Sequence variants of a nanobody against thioredoxin

The target is thioredoxin from Bacilli.

Target sequence: MVKEITDATFEQETSEGLVLTDFWATWCGPCRMVAPVLEEIQEERGEALKIVKMDVDENPETPGSFGVMSIPTLLIKKDGEVVETIIGYRPKEELDEVINKYV

Starting nanobody, numbered sequentially along the chain: EVQLVESGGGLVQPGGSLTLSCAASGSISGIEGMAWYRQAPGKKRELVAEISIGGWEVYMDSVKGRFTISRDNAKNSVYLQMNSLRAEDTAVYYCAAIEVLTPESNLLHWGQGTLVTVSS

In silico complex, binder last:
Amino acid sequence: MVKEITDATFEQETSEGLVLTDFWATWCGPCRMVAPVLEEIQEERGEALKIVKMDVDENPETPGSFGVMSIPTLLIKKDGEVVETIIGYRPKEELDEVINKYV
Amino acid sequence: EVQLVESGGGLVQPGGSLTLSCAASGSISGIEGMAWYRQAPGKKRELVAEISIGGWEVYMDSVKGRFTISRDNAKNSVYLQMNSLRAEDTAVYYCAAIEVLTPESNLLHWGQGTLVTVSS
């Protein structure tokens, strides 16, 4: 289950390990298309990857601090450092390829 | 009920530019964003771009860098600036209003469409 996080909890939730953050919004069609893909990946990867999501309309500070201008945007952090930024919808196969670089 | 009227379609040569407009009227309660979709002959209707009330923009990869969506809140209008047009951009372009019904469910309200033909 992809955990919903906020501006207040982002640093705590993403500072350790391999963490993928999904920046999304309710009105965003492509965001809704990627959501079930991320749920599948989270189930498959278990503890090797933590996937979290953040609503950009309710939490504007964090996406702003990373210069996020478009959604969906998938931000991958490894031990607190940003290692990948994926902009736009991607099929599961492409996401798996990127994730595998850091697992 | 929201009503959407598209305009600005027409015949344009490859490499050309065109601006589509969509005027919204009627009941706009619950509308949180606007979008442009397109449907080429024999193809499924596909998203082109979205814009939220708050100004967030979404572009599909096929049009990113060539198309720009914008909004004039005073006129309840949304625009699609299309540059560097190609034959594959030929389609009926539809304006859509995005009503968020629940955090998990949206309803799209459609305009009638405006034809864009890119041909030499």

Nothing here is measured: all structures and all effects on binding are computed predictions.

1. With G33A, in the binder's CDR1, predicted binding improves over the starting design. Glycine makes no steady contact, whereas the alanine methyl rests against target W27, probably filling a small gap. Binder W56 also trades target I71 for P60, and binder E57 loses a backbone hydrogen bond to target S70. This mutant becomes the incumbent, the design on which further changes are made.

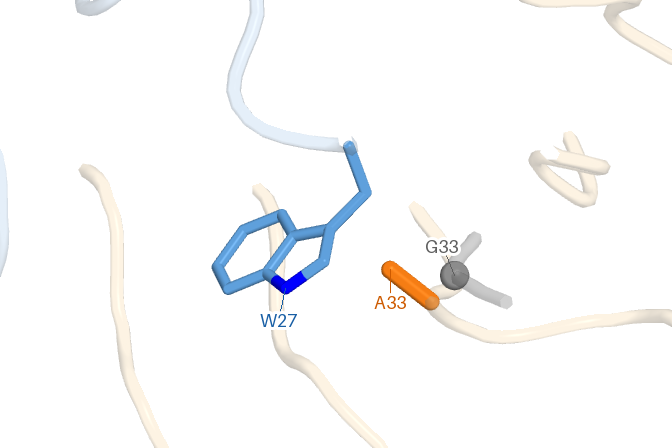
G33A beside target W27, with the old side chain in gray, the new one in orange and the target in blue. These views use one predicted model apiece and draw its polar contacts as dashes; only those that persist from model to model count as bonds in the text.

2. W56L, placed in the incumbent's CDR2, is predicted to be very unfavorable to binding. The tryptophan spans target W27, V56, P60, P63, V68 and M69, while the leucine mutant cannot be placed reliably on the target. Leucine is presumably too small to cover this broad, mostly nonpolar patch. W56 stays.

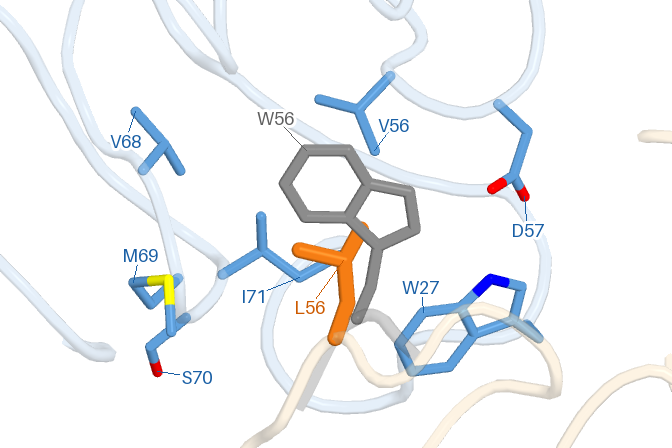
W56L with target W27, V56, D57 and the stretch from V68 to I71.

3. The modelled grip of the CDR2 double mutant W56L and E57L is far looser than the incumbent's. Binder L56 reaches only target W27 and M69. Binder L57 keeps the glutamate's main-chain hydrogen bonds with target M69 and I71 and adds one to S70. Since W56L alone is so damaging, the missing indole could account for the loss. The pair is not adopted.

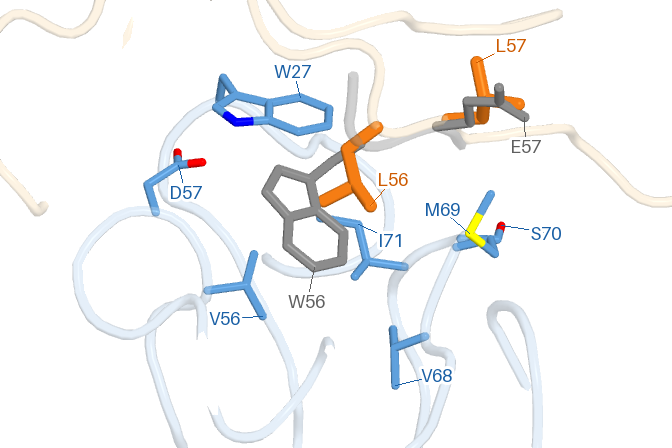
W56L and E57L with target W27, V56, D57 and V68 through I71.

4. Computed for A33F in CDR1: much weaker binding. Alanine sits against target W27, but with phenylalanine no dependable complex emerges. A space that accepts a methyl group probably cannot hold a phenyl ring, and A33 is retained.

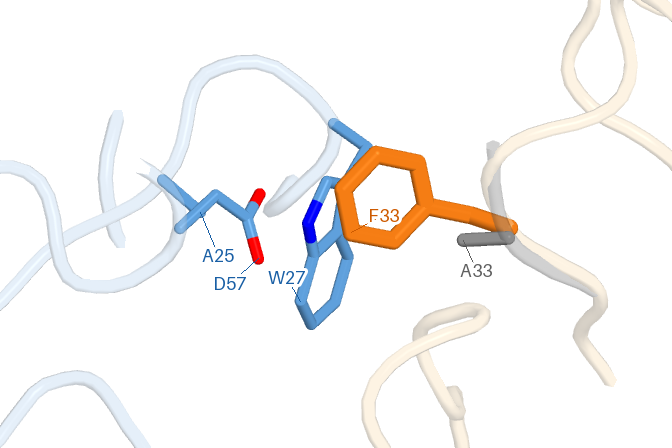
A33F laid onto the incumbent's pose, near target A25, W27 and D57.

5. The result for W56Y in CDR2 is that predicted binding deteriorates. Tyrosine still meets target W27, V56, V68 and M69 but misses P60 and P63, suggesting that a single ring covers too little of the patch. Binder V58 also loses target C28, while binder E57 gains a backbone hydrogen bond to target S70. The incumbent stands.

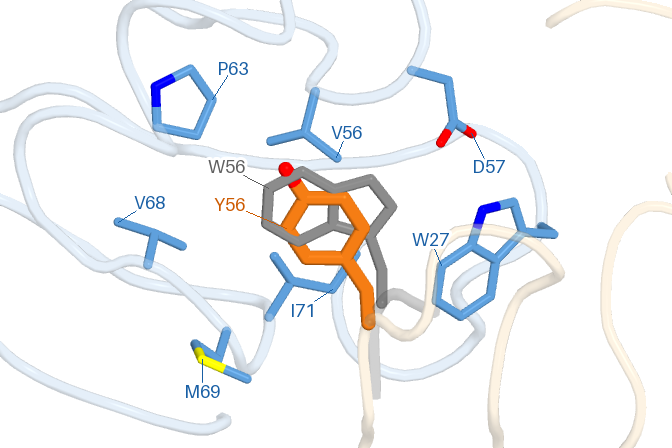
W56Y among target W27, V56, D57, P63, V68, M69 and I71.

6. With G55P in CDR2, the modelled complex seems more loosely bound. Either residue only grazes target M69, and binder W56 gains a hydrogen bond to target D57, so the contacts do not explain the decline. Proline may restrict a backbone shape that glycine allows. G55 is kept.

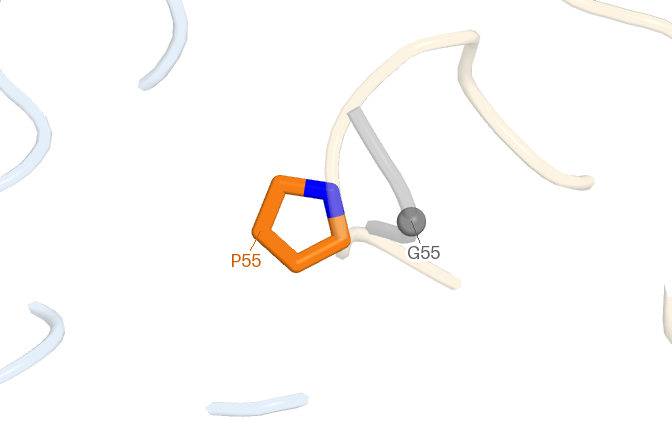
G55P, with no target residue close enough to be drawn.

7. When S52L and V58G are combined in CDR2, predicted binding suffers greatly. In the incumbent, S52 lies against target W27, and V58 against target W27, C28, P30 and I71. The mutant has no reliable placement. Crowding at binder position 52 and lost nonpolar contact at 58 are both plausible, but their effects cannot be separated. Neither change is carried forward.

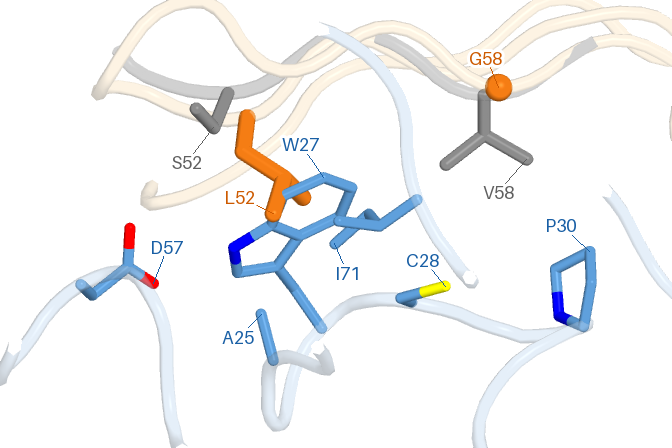
S52L and V58G laid onto the incumbent's pose, with target A25, W27, C28, P30, D57 and I71.

8. I98L, introduced into CDR3, appears strongly unfavorable to computed binding. Isoleucine contacts target W27, whereas leucine leaves the binding arrangement uncertain. The two residues have the same size and similar hydrophobicity, so the position of the branch probably matters, either for fitting the target ring or for supporting the loop. I98 remains.

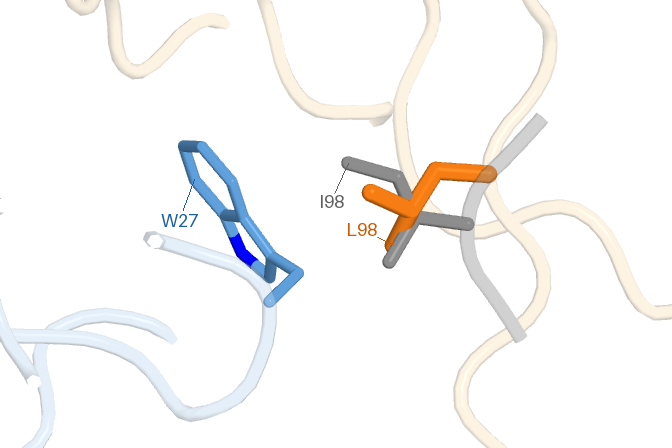
I98L next to target W27.

9. The predicted grip of the CDR3 mutant V100P is looser than the incumbent's. Proline touches target T26 and W27 just as valine does, although binder W56 loses target P60. With the local partners unchanged, the cost may come from a constrained loop that shifts how the binder sits. The change is dropped.

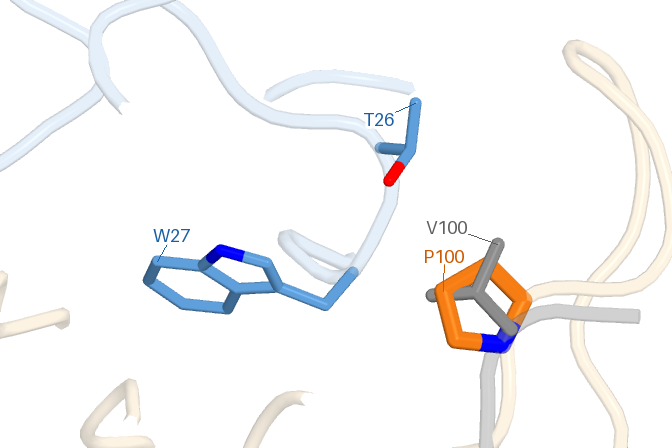
V100P beside target T26 and W27.

10. Computed for E57L alone in CDR2: tighter binding. Both residues pair their backbone with that of target M69 and I71, so the contacts offer no clear cause. Leucine's particular shape, perhaps together with the loss of charge, may suit this stretch of the target. The mutant becomes the incumbent, carrying G33A and E57L, and its gain supports W56L as the harmful change in mutant 3.

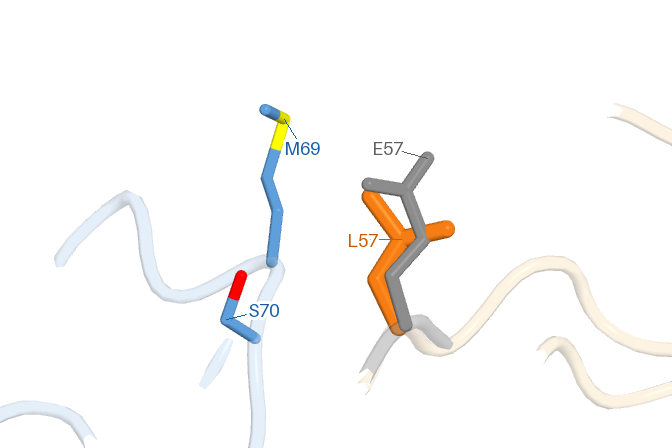
E57L alongside target M69 and S70.

11. For W56F in CDR2, the prediction is that binding deteriorates. Phenylalanine keeps target W27, V56, P63 and M69 and picks up I71, but gives up P60 and V68. Like tyrosine, it seems to replace only part of the larger indole surface. The incumbent is unchanged.

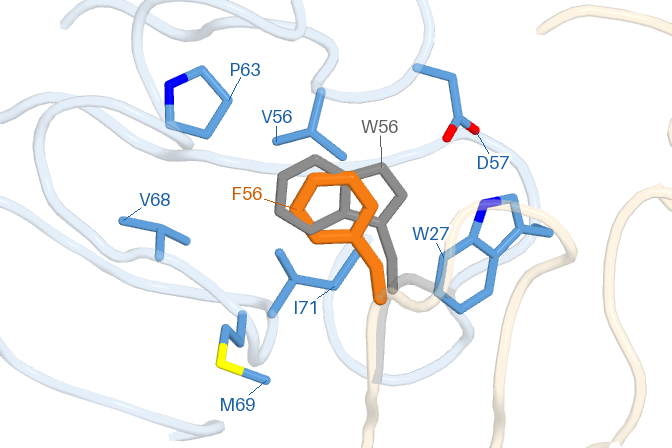
W56F among target W27, V56, D57, P63, V68, M69 and I71.

12. With W56K in CDR2, the modelled complex seems far more loosely bound. The tryptophan's broad contact gives way to a binder with no well-defined position on the target. A flexible, charged lysine is probably a poor match for this nonpolar patch, and the change is discarded.

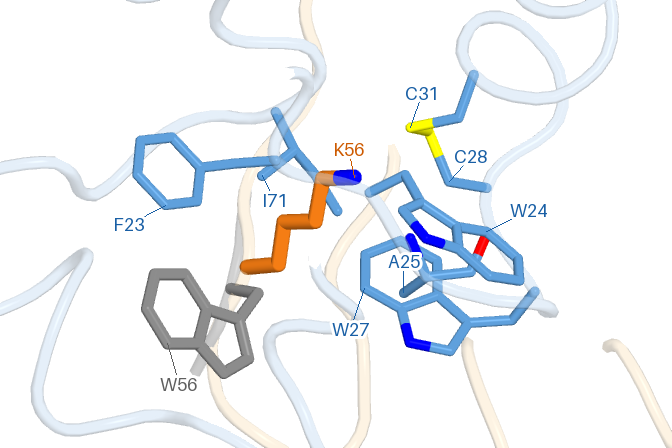
W56K laid onto the incumbent's pose, with target F23, W24, A25, W27, C28, C31 and I71.

13. When G54K in CDR2 is paired with S105E in CDR3, predicted binding improves. Neither original residue has a steady target contact. Binder K54 now hydrogen-bonds to the backbone of target D57, and binder E105 just brushes target R32. Each new charge lies near an opposite one, which may help, but neither change can be credited alone. Both enter the incumbent.

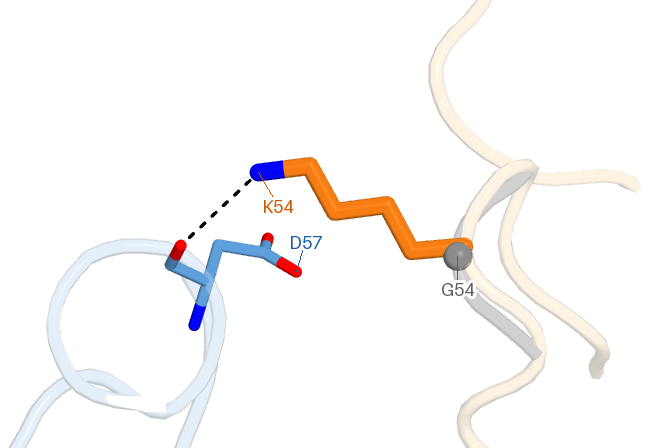
G54K beside target D57.

14. A33V, placed in the incumbent's CDR1, is expected to be very unfavorable to binding. Valine still touches target W27, but binder I98 loses that residue, binder V100 loses target T26, and binder E50 loses its hydrogen bond to the target G29 backbone. The added bulk seems to push neighboring contacts apart, consistent with A33F. Alanine stays.

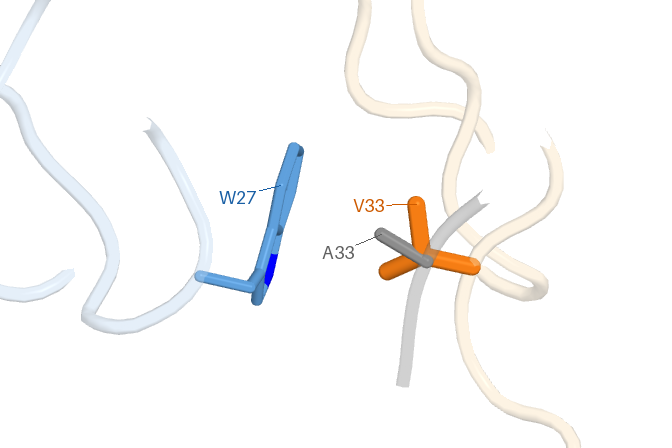
A33V next to target W27.

15. The computed grip of the CDR2 mutant L57I is far looser than the incumbent's. Of leucine's main-chain bonds with target M69 and I71, only the pairing with I71 survives, and binder W56 loses target P60. Branching next to the backbone may distort the alignment of the two chains. L57 is retained.

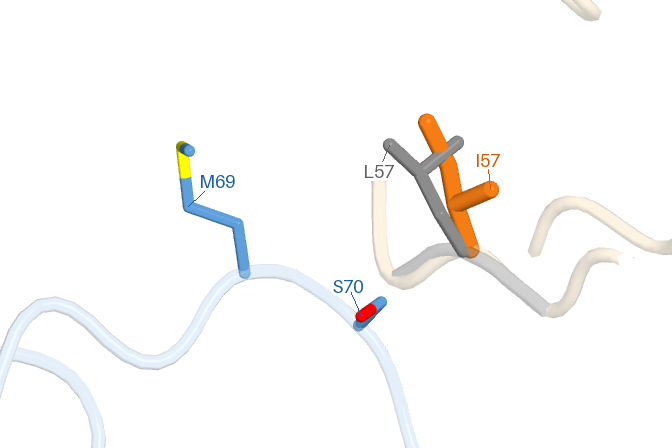
L57I alongside target M69 and S70.

16. Computed for K54H in CDR2: essentially unaltered binding. Lysine hydrogen-bonds to the backbone of target D57, and histidine also bonds to that residue, suggesting that either polar side chain can serve here. The incumbent keeps K54.

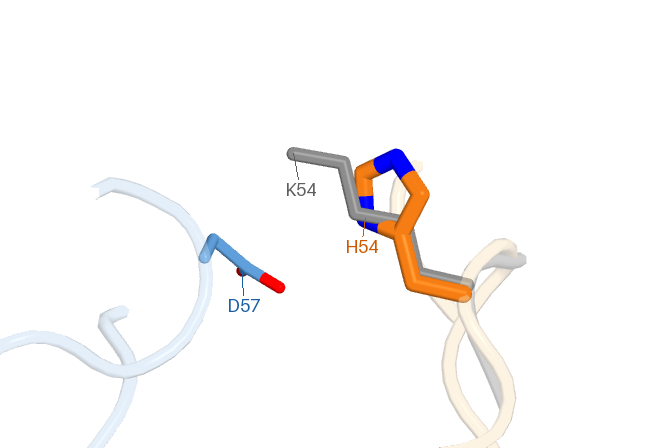
K54H beside target D57.

17. The outcome for L57F in CDR2 is that predicted binding deteriorates. Phenylalanine preserves the main-chain pairing with target M69 and I71, lies against M69 and S70, and adds a backbone hydrogen bond to S70. Binder K54 also gains packing against target D57. These extra contacts do not explain the decline, though fitting the ring may introduce strain. The change is not kept.

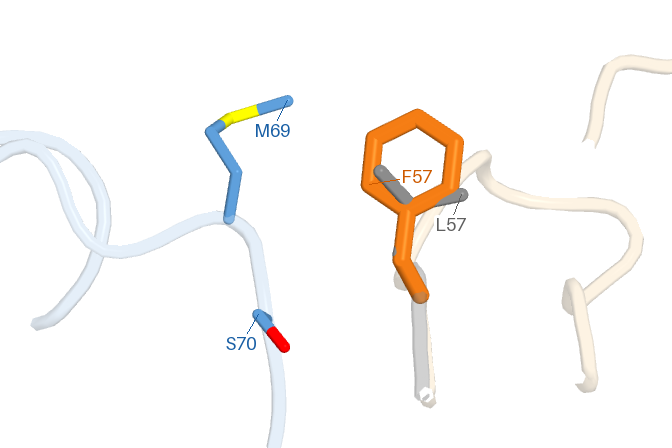
L57F alongside target M69 and S70.

The best design overall is mutant 13, which carries G33A, G54K, E57L and S105E. It is predicted to bind far better than the start, and its interface is modelled with confidence.

Final sequence: EVQLVESGGGLVQPGGSLTLSCAASGSISGIEAMAWYRQAPGKKRELVAEISIKGWLVYMDSVKGRFTISRDNAKNSVYLQMNSLRAEDTAVYYCAAIEVLTPEENLLHWGQGTLVTVSS

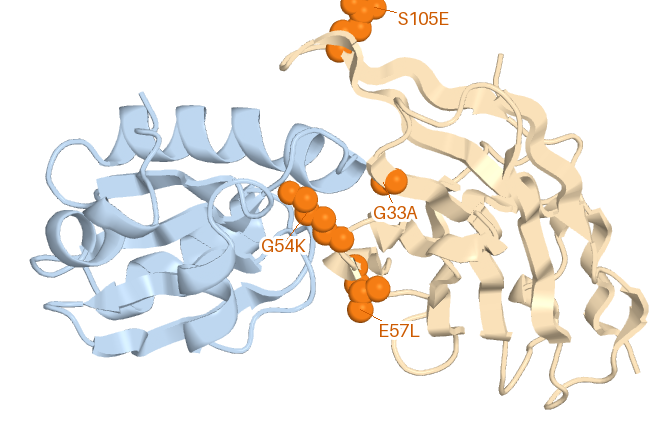
The final complex, with the target in pale blue, the binder in pale orange and the side chains that differ from the start as orange spheres.

The predictions favor a binder that surrounds target W27 with closely fitted side chains, here A33, E50, S52, W56, V58, I98 and V100. Among the residues tried, binder position 33 does best with alanine and position 98 with isoleucine. Position 56 favors tryptophan, which reaches across the nonpolar patch from target W27 to P60 and M69. Binder position 57 pairs its backbone with target M69 and I71 and does best with leucine, while position 54 accepts lysine or histidine as a partner for target D57.

Other modelled contacts complete the site, although no mutant tests them directly. Binder L47 rests on target P30, binder E50 bonds to the target G29 backbone, binder D61 forms a salt bridge with target R90, and binder P103, E104 and N106 hydrogen-bond to target R32. Binder E32 remains close to the like charge of target D57.

The predictions disfavor valine or phenylalanine at binder position 33, smaller or charged residues at 56, isoleucine or phenylalanine at 57, proline at 55 or 100, and S52L combined with V58G. Even swaps between leucine and isoleucine are costly at 57 and 98, so this surface appears to reward exact side-chain shape more than hydrophobicity or added contact alone.